The surface this binder covered on the Bacillus 3D domain-containing protein included a loop with acidic, cysteine and proline residues, a neighbouring loop presenting a tyrosine, and a short helix with a glutamate beside small nonpolar side chains.

Target: MQKAEADAEKKDARIQALEDEVASLRAEVKAKPKENNESVNETHHAIQPAWQTFEASAYTADCPEGCSGVTATGLDVTGTIYHAGKRIIAVDPSVIALGSTVEIKQADGTTFEAVAQDTGGYIKGAKIDVLAADEADAVQFGRQSVQLRVIN

Starting minibinder, 88 residues: QTLKEEMEELMDRWADSQIERLAEGGVKTIPPKEDIWGMLSSNSEMYVLSQLKKIYPNFKDEDLDYDVMDELVSDAYDKIKNYFDENN

Folding the sequences together gives this model.
Amino acid sequence: MQKAEADAEKKDARIQALEDEVASLRAEVKAKPKENNESVNETHHAIQPAWQTFEASAYTADCPEGCSGVTATGLDVTGTIYHAGKRIIAVDPSVIALGSTVEIKQADGTTFEAVAQDTGGYIKGAKIDVLAADEADAVQFGRQSVQLRVIN
Amino acid sequence: QTLKEEMEELMDRWADSQIERLAEGGVKTIPPKEDIWGMLSSNSEMYVLSQLKKIYPNFKDEDLDYDVMDELVSDAYDKIKNYFDENN
């Protein structure tokens, strides 16, 4: 009993240390000044959302003993992996708003458009889950680093 | 039974289902663990959370022990990999 309580206190202290480290990193990012010498370049460049690195995996809407087959936004995906011609993905809505259209670029340069229609307990932060047609396709997609930008 | 024991039972059933579905999809070999970890983690977590919420209606995503899940995903990978190695 005392050993279990000590282990829990150590875990709590570790969590707090990580939270403090995250807060410090956020303060450092906020304090960095923007590059002044690019103002002329900015007048010559179209305004585009920046690419961000995300970890991508794939999932299926089907479970042993049944899942609903309905996304967080209410889409029935039991027969499709697309909505409005864009690939359905799960996101952390605090990072990518549900309903957003994004462009995803894979390491080989392949790009596709996706729409954020789902969430998941595993999908937090800079992580997305790409809806696949079946488990074999999800295996082939694998776990990969992608570049992502919101386009509307 | 404990939450961990329930998770173990669920993951074992999930792995059996994955073997069936992967075989139905024509998969003959399973890639290295690191290459499919994302799919195994995402799908198994979704299944386990779905089942635990049916058993415990107040269960939240943050109540899941993700260190235990990582162990069980690794065990499921081994079971799945061994099946395909032995049958192909």
């Amino acid at each position: 009993m005392q050993k279990a309580e000590a282990d829990a206190e150590k875990k709590d202290a570790r969590i707090q240390a990580l939270e403090d480290e995250v807060a410090s990193l956020r303060a450092e990012v906020k304090a960095k000044p923007k590059e002044n010498n690019e103002s002329v370049n900015e007048t010559h460049h179209a305004i585009q959302p920046a690419w961000q690195t995300f970890e991508a995996s794939a999932y299926t809407a089907d479970c042993p003993e049944g899942c609903s087959g309905v996304t967080a936004t209410g889409l029935d995906v039991t027969g499709t992996i697309y909505h409005a011609g864009k690939r359905i993905i799960a996101v952390d809505p605090s990072v990518i708003a549900l309903g957003s259209t994004v462009e995803i670029k894979q390491a080989d340069g392949t790009t596709f458009e996706a729409v954020a229609q789902d969430t998941g307990g595993y999908i937090k932060g800079a992580k997305i889950d790409v809806l696949a047609a079946d488990e074999a396709d999800a295996v082939q997609f694998g776990r990969q680093s992608v570049q992502l930008r919101v386009i509307n | 039974q404990t939450l961990k024991e329930e998770m173990e039972e669920l993951m074992d059933r999930w792995a059996d289902s994955q073997i069936e579905r992967l075989a139905e999809g024509g998969v003959k070999t399973i890639p290295p663990k690191e290459d499919i970890w994302g799919m195994l983690s995402s799908n198994s977590e979704m299944y386990v959370l779905s089942q635990l919420k049916k058993i415990y209606p107040n269960f939240k995503d943050e109540d899941l022990d993700y260190d235990v899940m990582d162990e069980l995903v690794s065990d499921a990978y081994d079971k799945i990999k061994n099946y395909f190695d032995e049958n192909n």

Every structure here, and every verdict on whether a change helped binding, was computed rather than measured. Each variant was built on the best design so far, the incumbent.

R21A/I36V shortened Arg21 in binder helix 1, which salt-bridged target Asp62 and Glu135, and Ile36 in helix 2, which lay against target Val139. Taken together, the changes appeared to disfavor predicted binding. No reliable complex emerged. Losing the charge pairing was a plausible cause, though neither change was isolated.

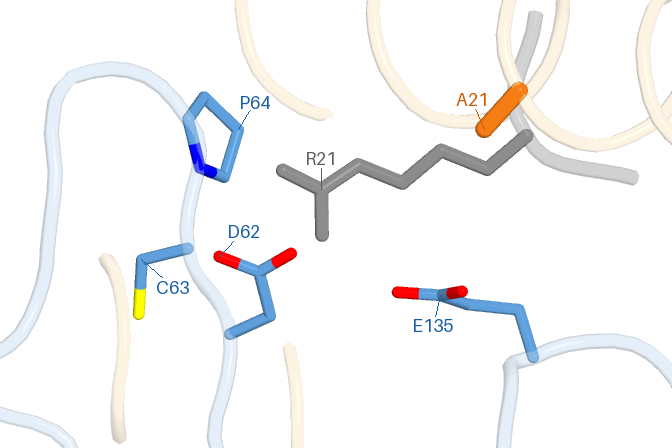
R21A beside target Asp62 and Glu135, with the old side chain gray, the new one orange and target residues blue. Only one of the repeated predictions is pictured each time, with dashes for its possible hydrogen bonds; a bond that most other predictions lack is treated as absent in the text.

R13K/S42L replaced Arg13 in helix 1, paired with target Glu65, and Ser42 in helix 2, hydrogen-bonded to target Asp129. For binding, the pair was predicted to be detrimental. The binder's placement was uncertain, but lysine keeps the charge whereas leucine's side chain cannot hydrogen-bond, so I suspected S42L.

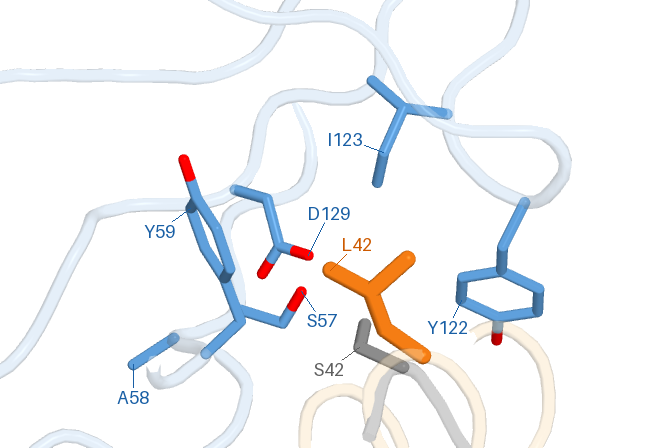
S42L among target Tyr59, Tyr122 and Asp129.

W37K/N43Q altered helix 2, where Trp37 grazed target Tyr122 and Asn43 met target Tyr59 and hydrogen-bonded to the Thr60 backbone. Carrying both, the binder was expected to be weaker than the incumbent. It found no dependable pose; perhaps the longer glutamine overshot the backbone bond.

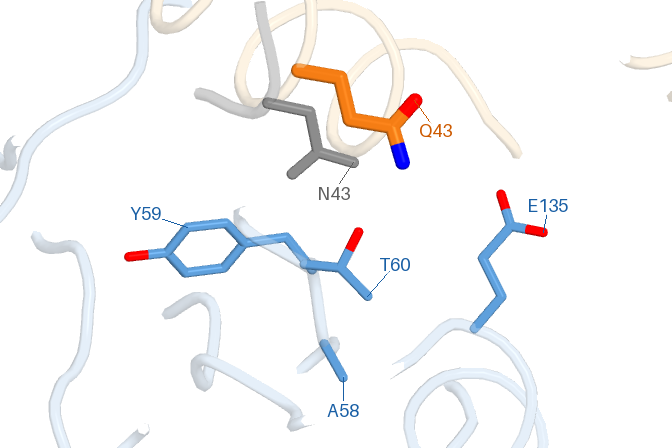
N43Q near target Tyr59 and Thr60.

G25N added a side chain in helix 1, where glycine had only brushed target Ala136. The prediction placed it above the incumbent, and it was kept. Asn25 rested on Ala136, probably filling unused space. Elsewhere, binder Trp37 settled against target Tyr122, and binder Lys54 hydrogen-bonded to the target's Gly66 backbone.

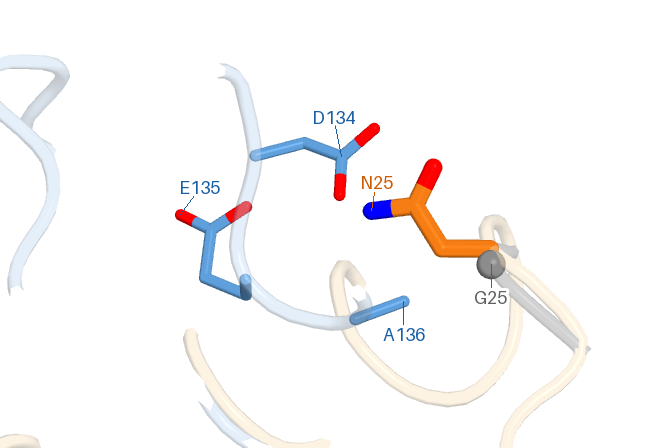
G25N beside target Asp134, Glu135 and Ala136.

R21I/N25W replaced that Ala136-facing asparagine along with the arginine bridging target Asp62 and Glu135. This variant was a far weaker predicted hit than the incumbent. It could not be placed reliably, and either lost charge or tryptophan's bulk might have been responsible.

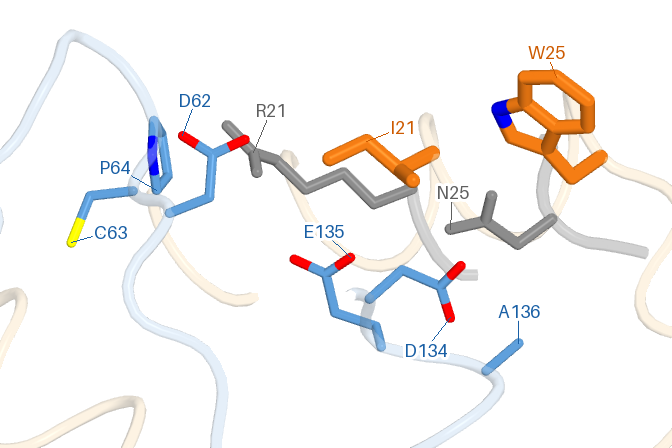
R21I/N25W near target Asp62, Glu135 and Ala136.

V27I/Y47L changed Val27, a loop residue touching target Ala136, and Tyr47 in helix 2, which covered target Cys63 and Pro64 and hydrogen-bonded to Glu65. Against the target, the pair made for a far better modelled binder and became the incumbent. Ile27 reached target Val139 as well as Ala136, while Leu47 lay against Cys63 and Glu65. Binder Asn25 and Met39 both engaged target Glu135, although binder Arg21 lost its bond to the Cys63 backbone. A better nonpolar fit seemed likely, but the credit could not be divided.

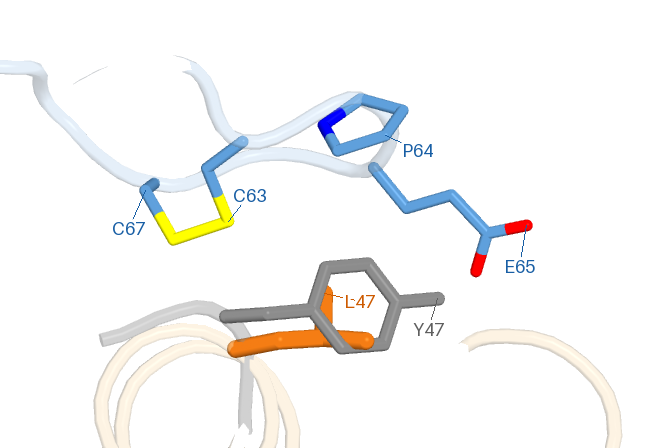
Y47L beside target Cys63, Pro64, Glu65 and Cys67.

M39Y replaced the helix 2 methionine lying across target Glu135, Ala138 and Val139. Taken on its own, it appeared binding-neutral in the model and was not kept. Tyr39 still met Glu135 and Ala138, suggesting that a ring could do much the same job.

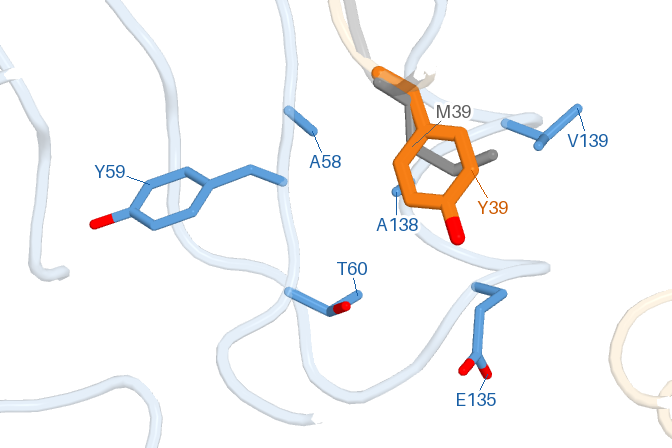
M39Y near target Glu135, Ala138 and Val139.

G38D/M39Y repeated that change and added a charge at neighbouring Gly38, which had skimmed target Ser57 and Ala58. For predicted binding, this was severely detrimental. Asp38 salt-bridged target Lys127 and Arg143 but sat close to target Glu55. Since M39Y alone was neutral, the aspartate was implicated: repulsion, or the cost of stripping water from a carboxylate, may have outweighed the bridges.

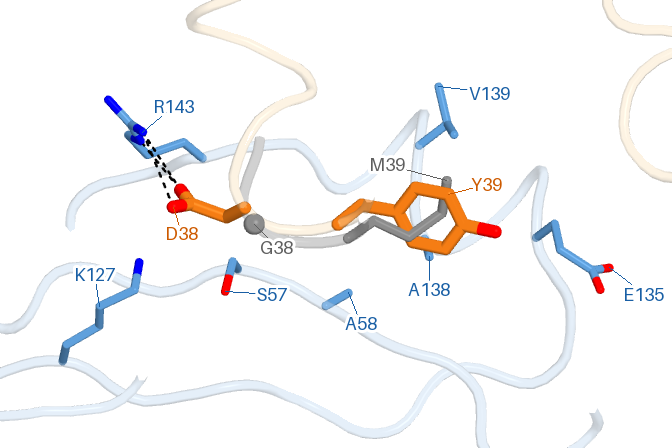
G38D/M39Y among target Ser57, Lys127, Glu135 and Arg143.

R13W/N43S removed binder Arg13, the partner of target Glu65, and shortened binder Asn43, hydrogen-bonded to target Thr60. Carrying these, the binder was predicted to be far weaker than the incumbent. No trustworthy pose resulted, and losing either polar interaction could have mattered.

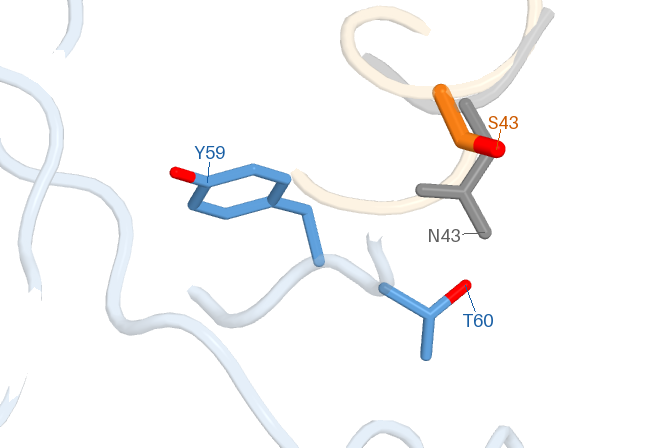
N43S beside target Tyr59 and Thr60.

R21N/M69F changed the arginine paired with target Asp62 and Glu135, plus Met69 in helix 3, at the fringe of target Tyr122. The calculation put it far below the incumbent. Asn21 hydrogen-bonded to Glu135 and Phe69 leaned on Tyr122, but the salt bridges were gone, as was binder Asn25's bond to Glu135. A short neutral amide was probably a poor substitute between acids.

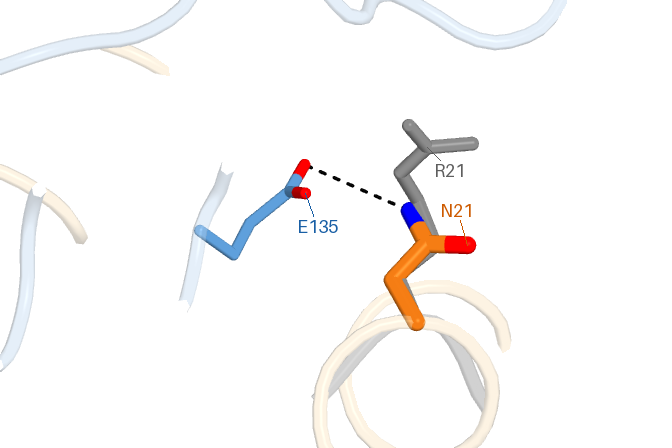
R21N beside target Glu135.

Q51N shortened a helix 2 glutamine hydrogen-bonded to the backbone of target Glu65. The variant was a comparable predicted hit, and the incumbent stayed. Asn51 scarcely reached target Glu65 and Gly66, so that bond apparently contributed little.

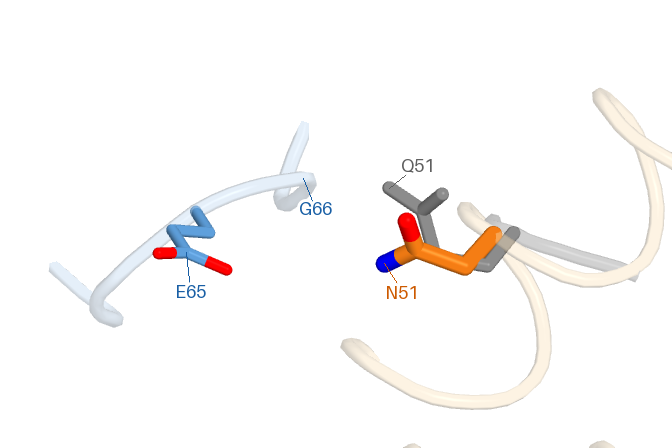
Q51N near target Glu65 and Gly66.

L22A trimmed the helix 1 leucine resting on target Glu135. Against the target, it made for a far worse computed binder. Ala22 held no stable contact and the binder shifted, its Asn25 losing target Asp134 and Glu135 and its Ile27 losing target Ala136. A new bond from binder Gln18 to Glu135 did not compensate. Leucine's bulk probably kept this whole region seated.

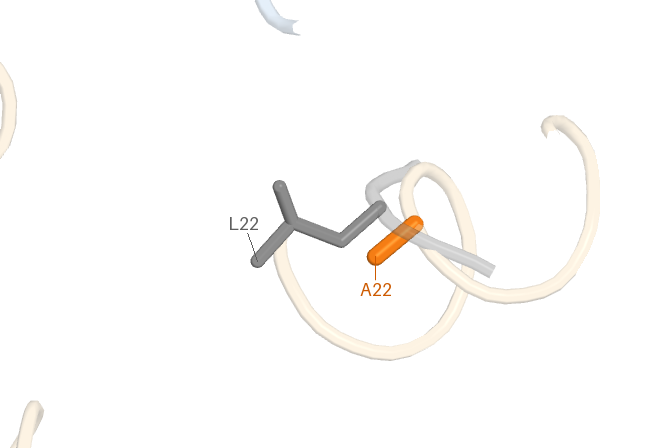
L22A, with no target residue near enough to draw.

S17L enlarged a helix 1 serine touching target Pro64. By itself, it appeared neutral for predicted binding and was dropped. Leu17 reached target Glu65 as well as Pro64, but that extra contact apparently bought little.

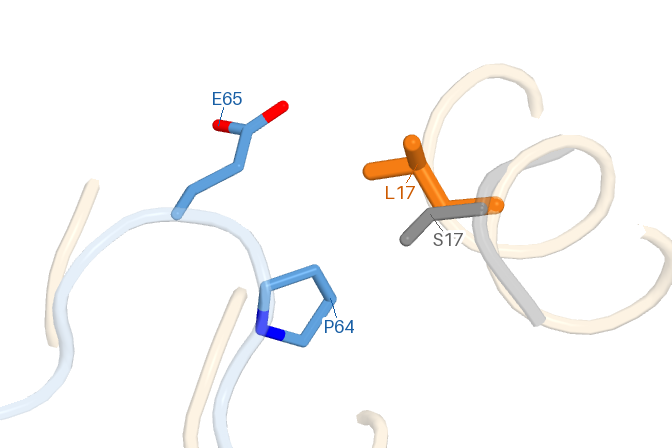
S17L beside target Pro64 and Glu65.

R21F put a ring in place of the arginine bridging target Asp62 and Glu135. For binding, it was predicted to be strongly detrimental. No convincing complex formed. This isolated position 21 and, in line with the alanine, isoleucine and asparagine variants, suggested that the acidic patch needed a long, positive side chain.

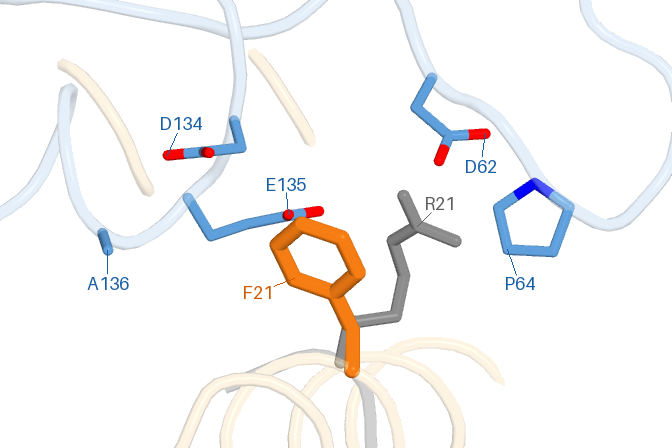
R21F near target Asp62, Pro64 and Glu135.

L47F/K54F introduced rings in helix 2, where Leu47 lay on target Cys63 and Glu65 and Lys54 only just reached Glu65. Carrying both, the binder was expected to be much weaker than the incumbent. Its placement was unresolved, so contacts offered no explanation. Tyrosine had fitted at 47, making size alone a doubtful cause.

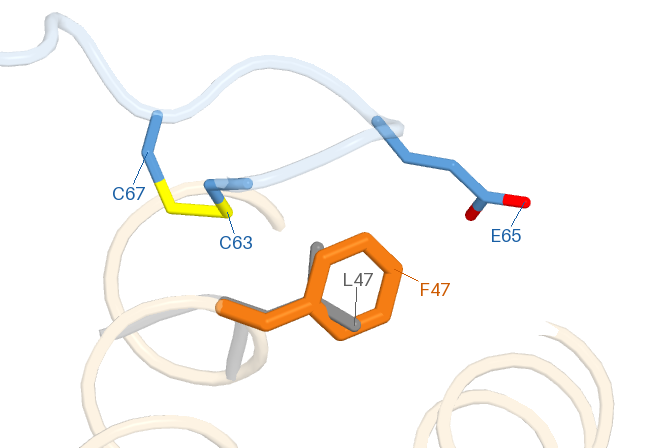
L47F beside target Cys63, Glu65 and Cys67.

S17Y/S41A replaced Ser17, against target Pro64, and Ser41 in helix 2, against target Tyr122. The prediction ranked it above the incumbent, and both changes were carried forward. Tyr17 spread over target Asp62, Cys63 and Pro64 and hydrogen-bonded to Asp62, while Ala41 stayed on Tyr122. Binder Arg21 gave up its bridge to target Glu135 but kept the one to Asp62. A ring with a hydroxyl may have suited this loop better than leucine had, although Ala41 could also have contributed.

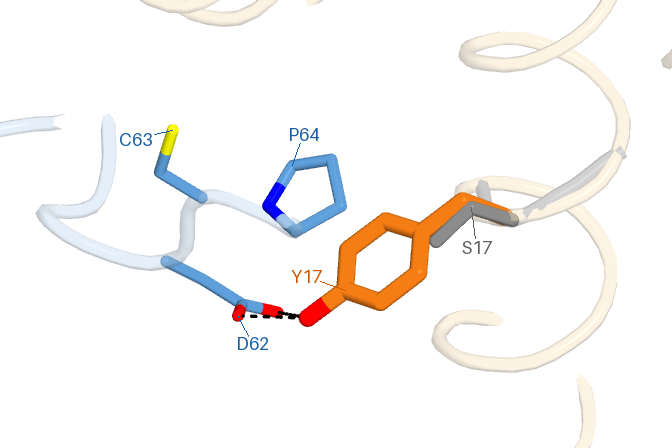
S17Y beside target Asp62, Cys63 and Pro64.

R21Y/P57D changed Arg21, still paired with target Asp62, and Pro57, a loop residue without lasting target contact. This variant was a much weaker predicted hit than the incumbent. It had no well-defined pose. The missing arginine was again the likelier cause, though replacing proline might have loosened the loop.

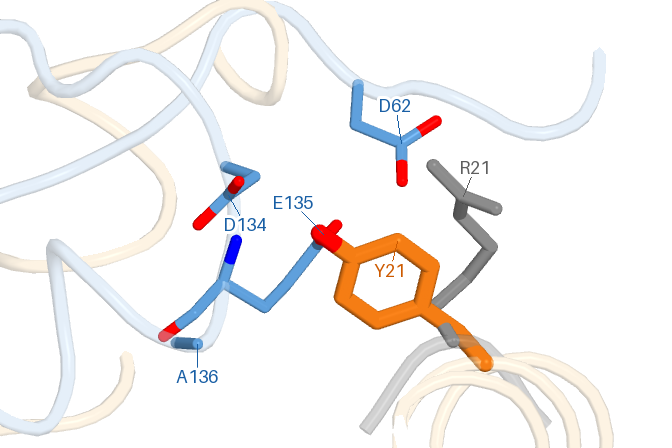
R21Y near target Asp62, Asp134 and Glu135.

E34Y replaced a helix 2 glutamate in marginal contact with target Arg143. Against the target, it made for an essentially unchanged binder in the model and was not retained. Tyr34 lay against Arg143 and hydrogen-bonded to it, and binder Arg21 regained its bridge to target Glu135. The contacts did not explain the lack of gain.

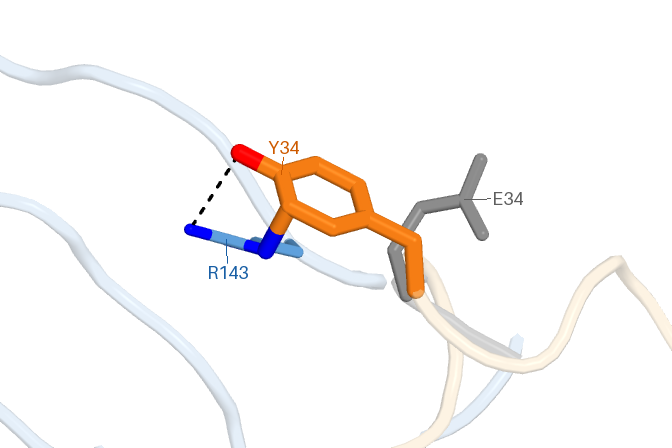
E34Y beside target Arg143.

Y56G removed a loop side chain that rested on target Arg14 and Ile15. Taken alone, it appeared neutral for computed binding, so the incumbent stood. Gly56 made no persistent contact, while binder Met69 picked up target Tyr122. The tyrosine's contacts were probably dispensable.

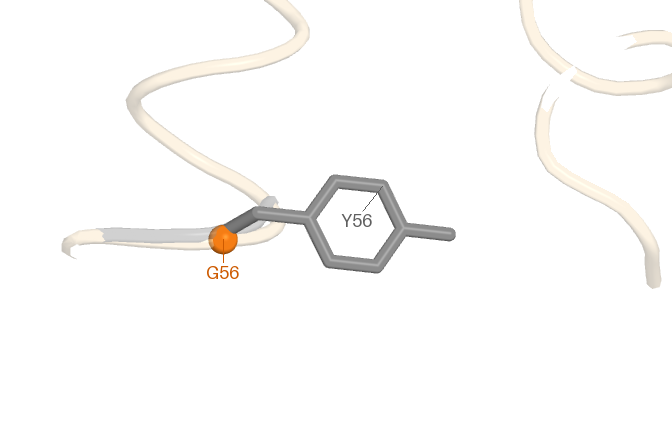
Y56G, with no target residue within drawing range.

The best design carried S17Y/G25N/V27I/S41A/Y47L and was predicted to bind far better than the start, with a confidently modelled interface.

Final sequence: QTLKEEMEELMDRWADYQIERLAENGIKTIPPKEDIWGMLASNSEMLVLSQLKKIYPNFKDEDLDYDVMDELVSDAYDKIKNYFDENN

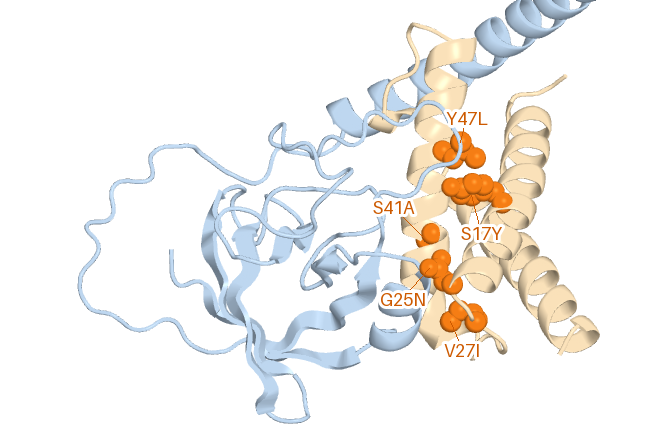
The final complex, with the target pale blue, the binder pale orange and side chains differing from the start as orange spheres.

The predictions favored a binder with arginine at 21 facing target Asp62 and Glu135, a leucine-sized support at 22, and asparagine at 25 beside Glu135. Binder Ile27 and a sizeable residue at 39, methionine or tyrosine, covered the target's short helix. Binder Tyr17 and Leu47 suited the target loop from Asp62 to Glu65, though these, like Ile27 and Ala41, were only ever introduced in pairs. Paired changes also argued for keeping the binder's polar Arg13, Ser42 and Asn43, whereas its positions 34, 51 and 56 tolerated what was tried. The predictions disfavored an uncharged residue at 21, alanine at 22, and an acid at 38 near target Glu55, even one that formed new salt bridges.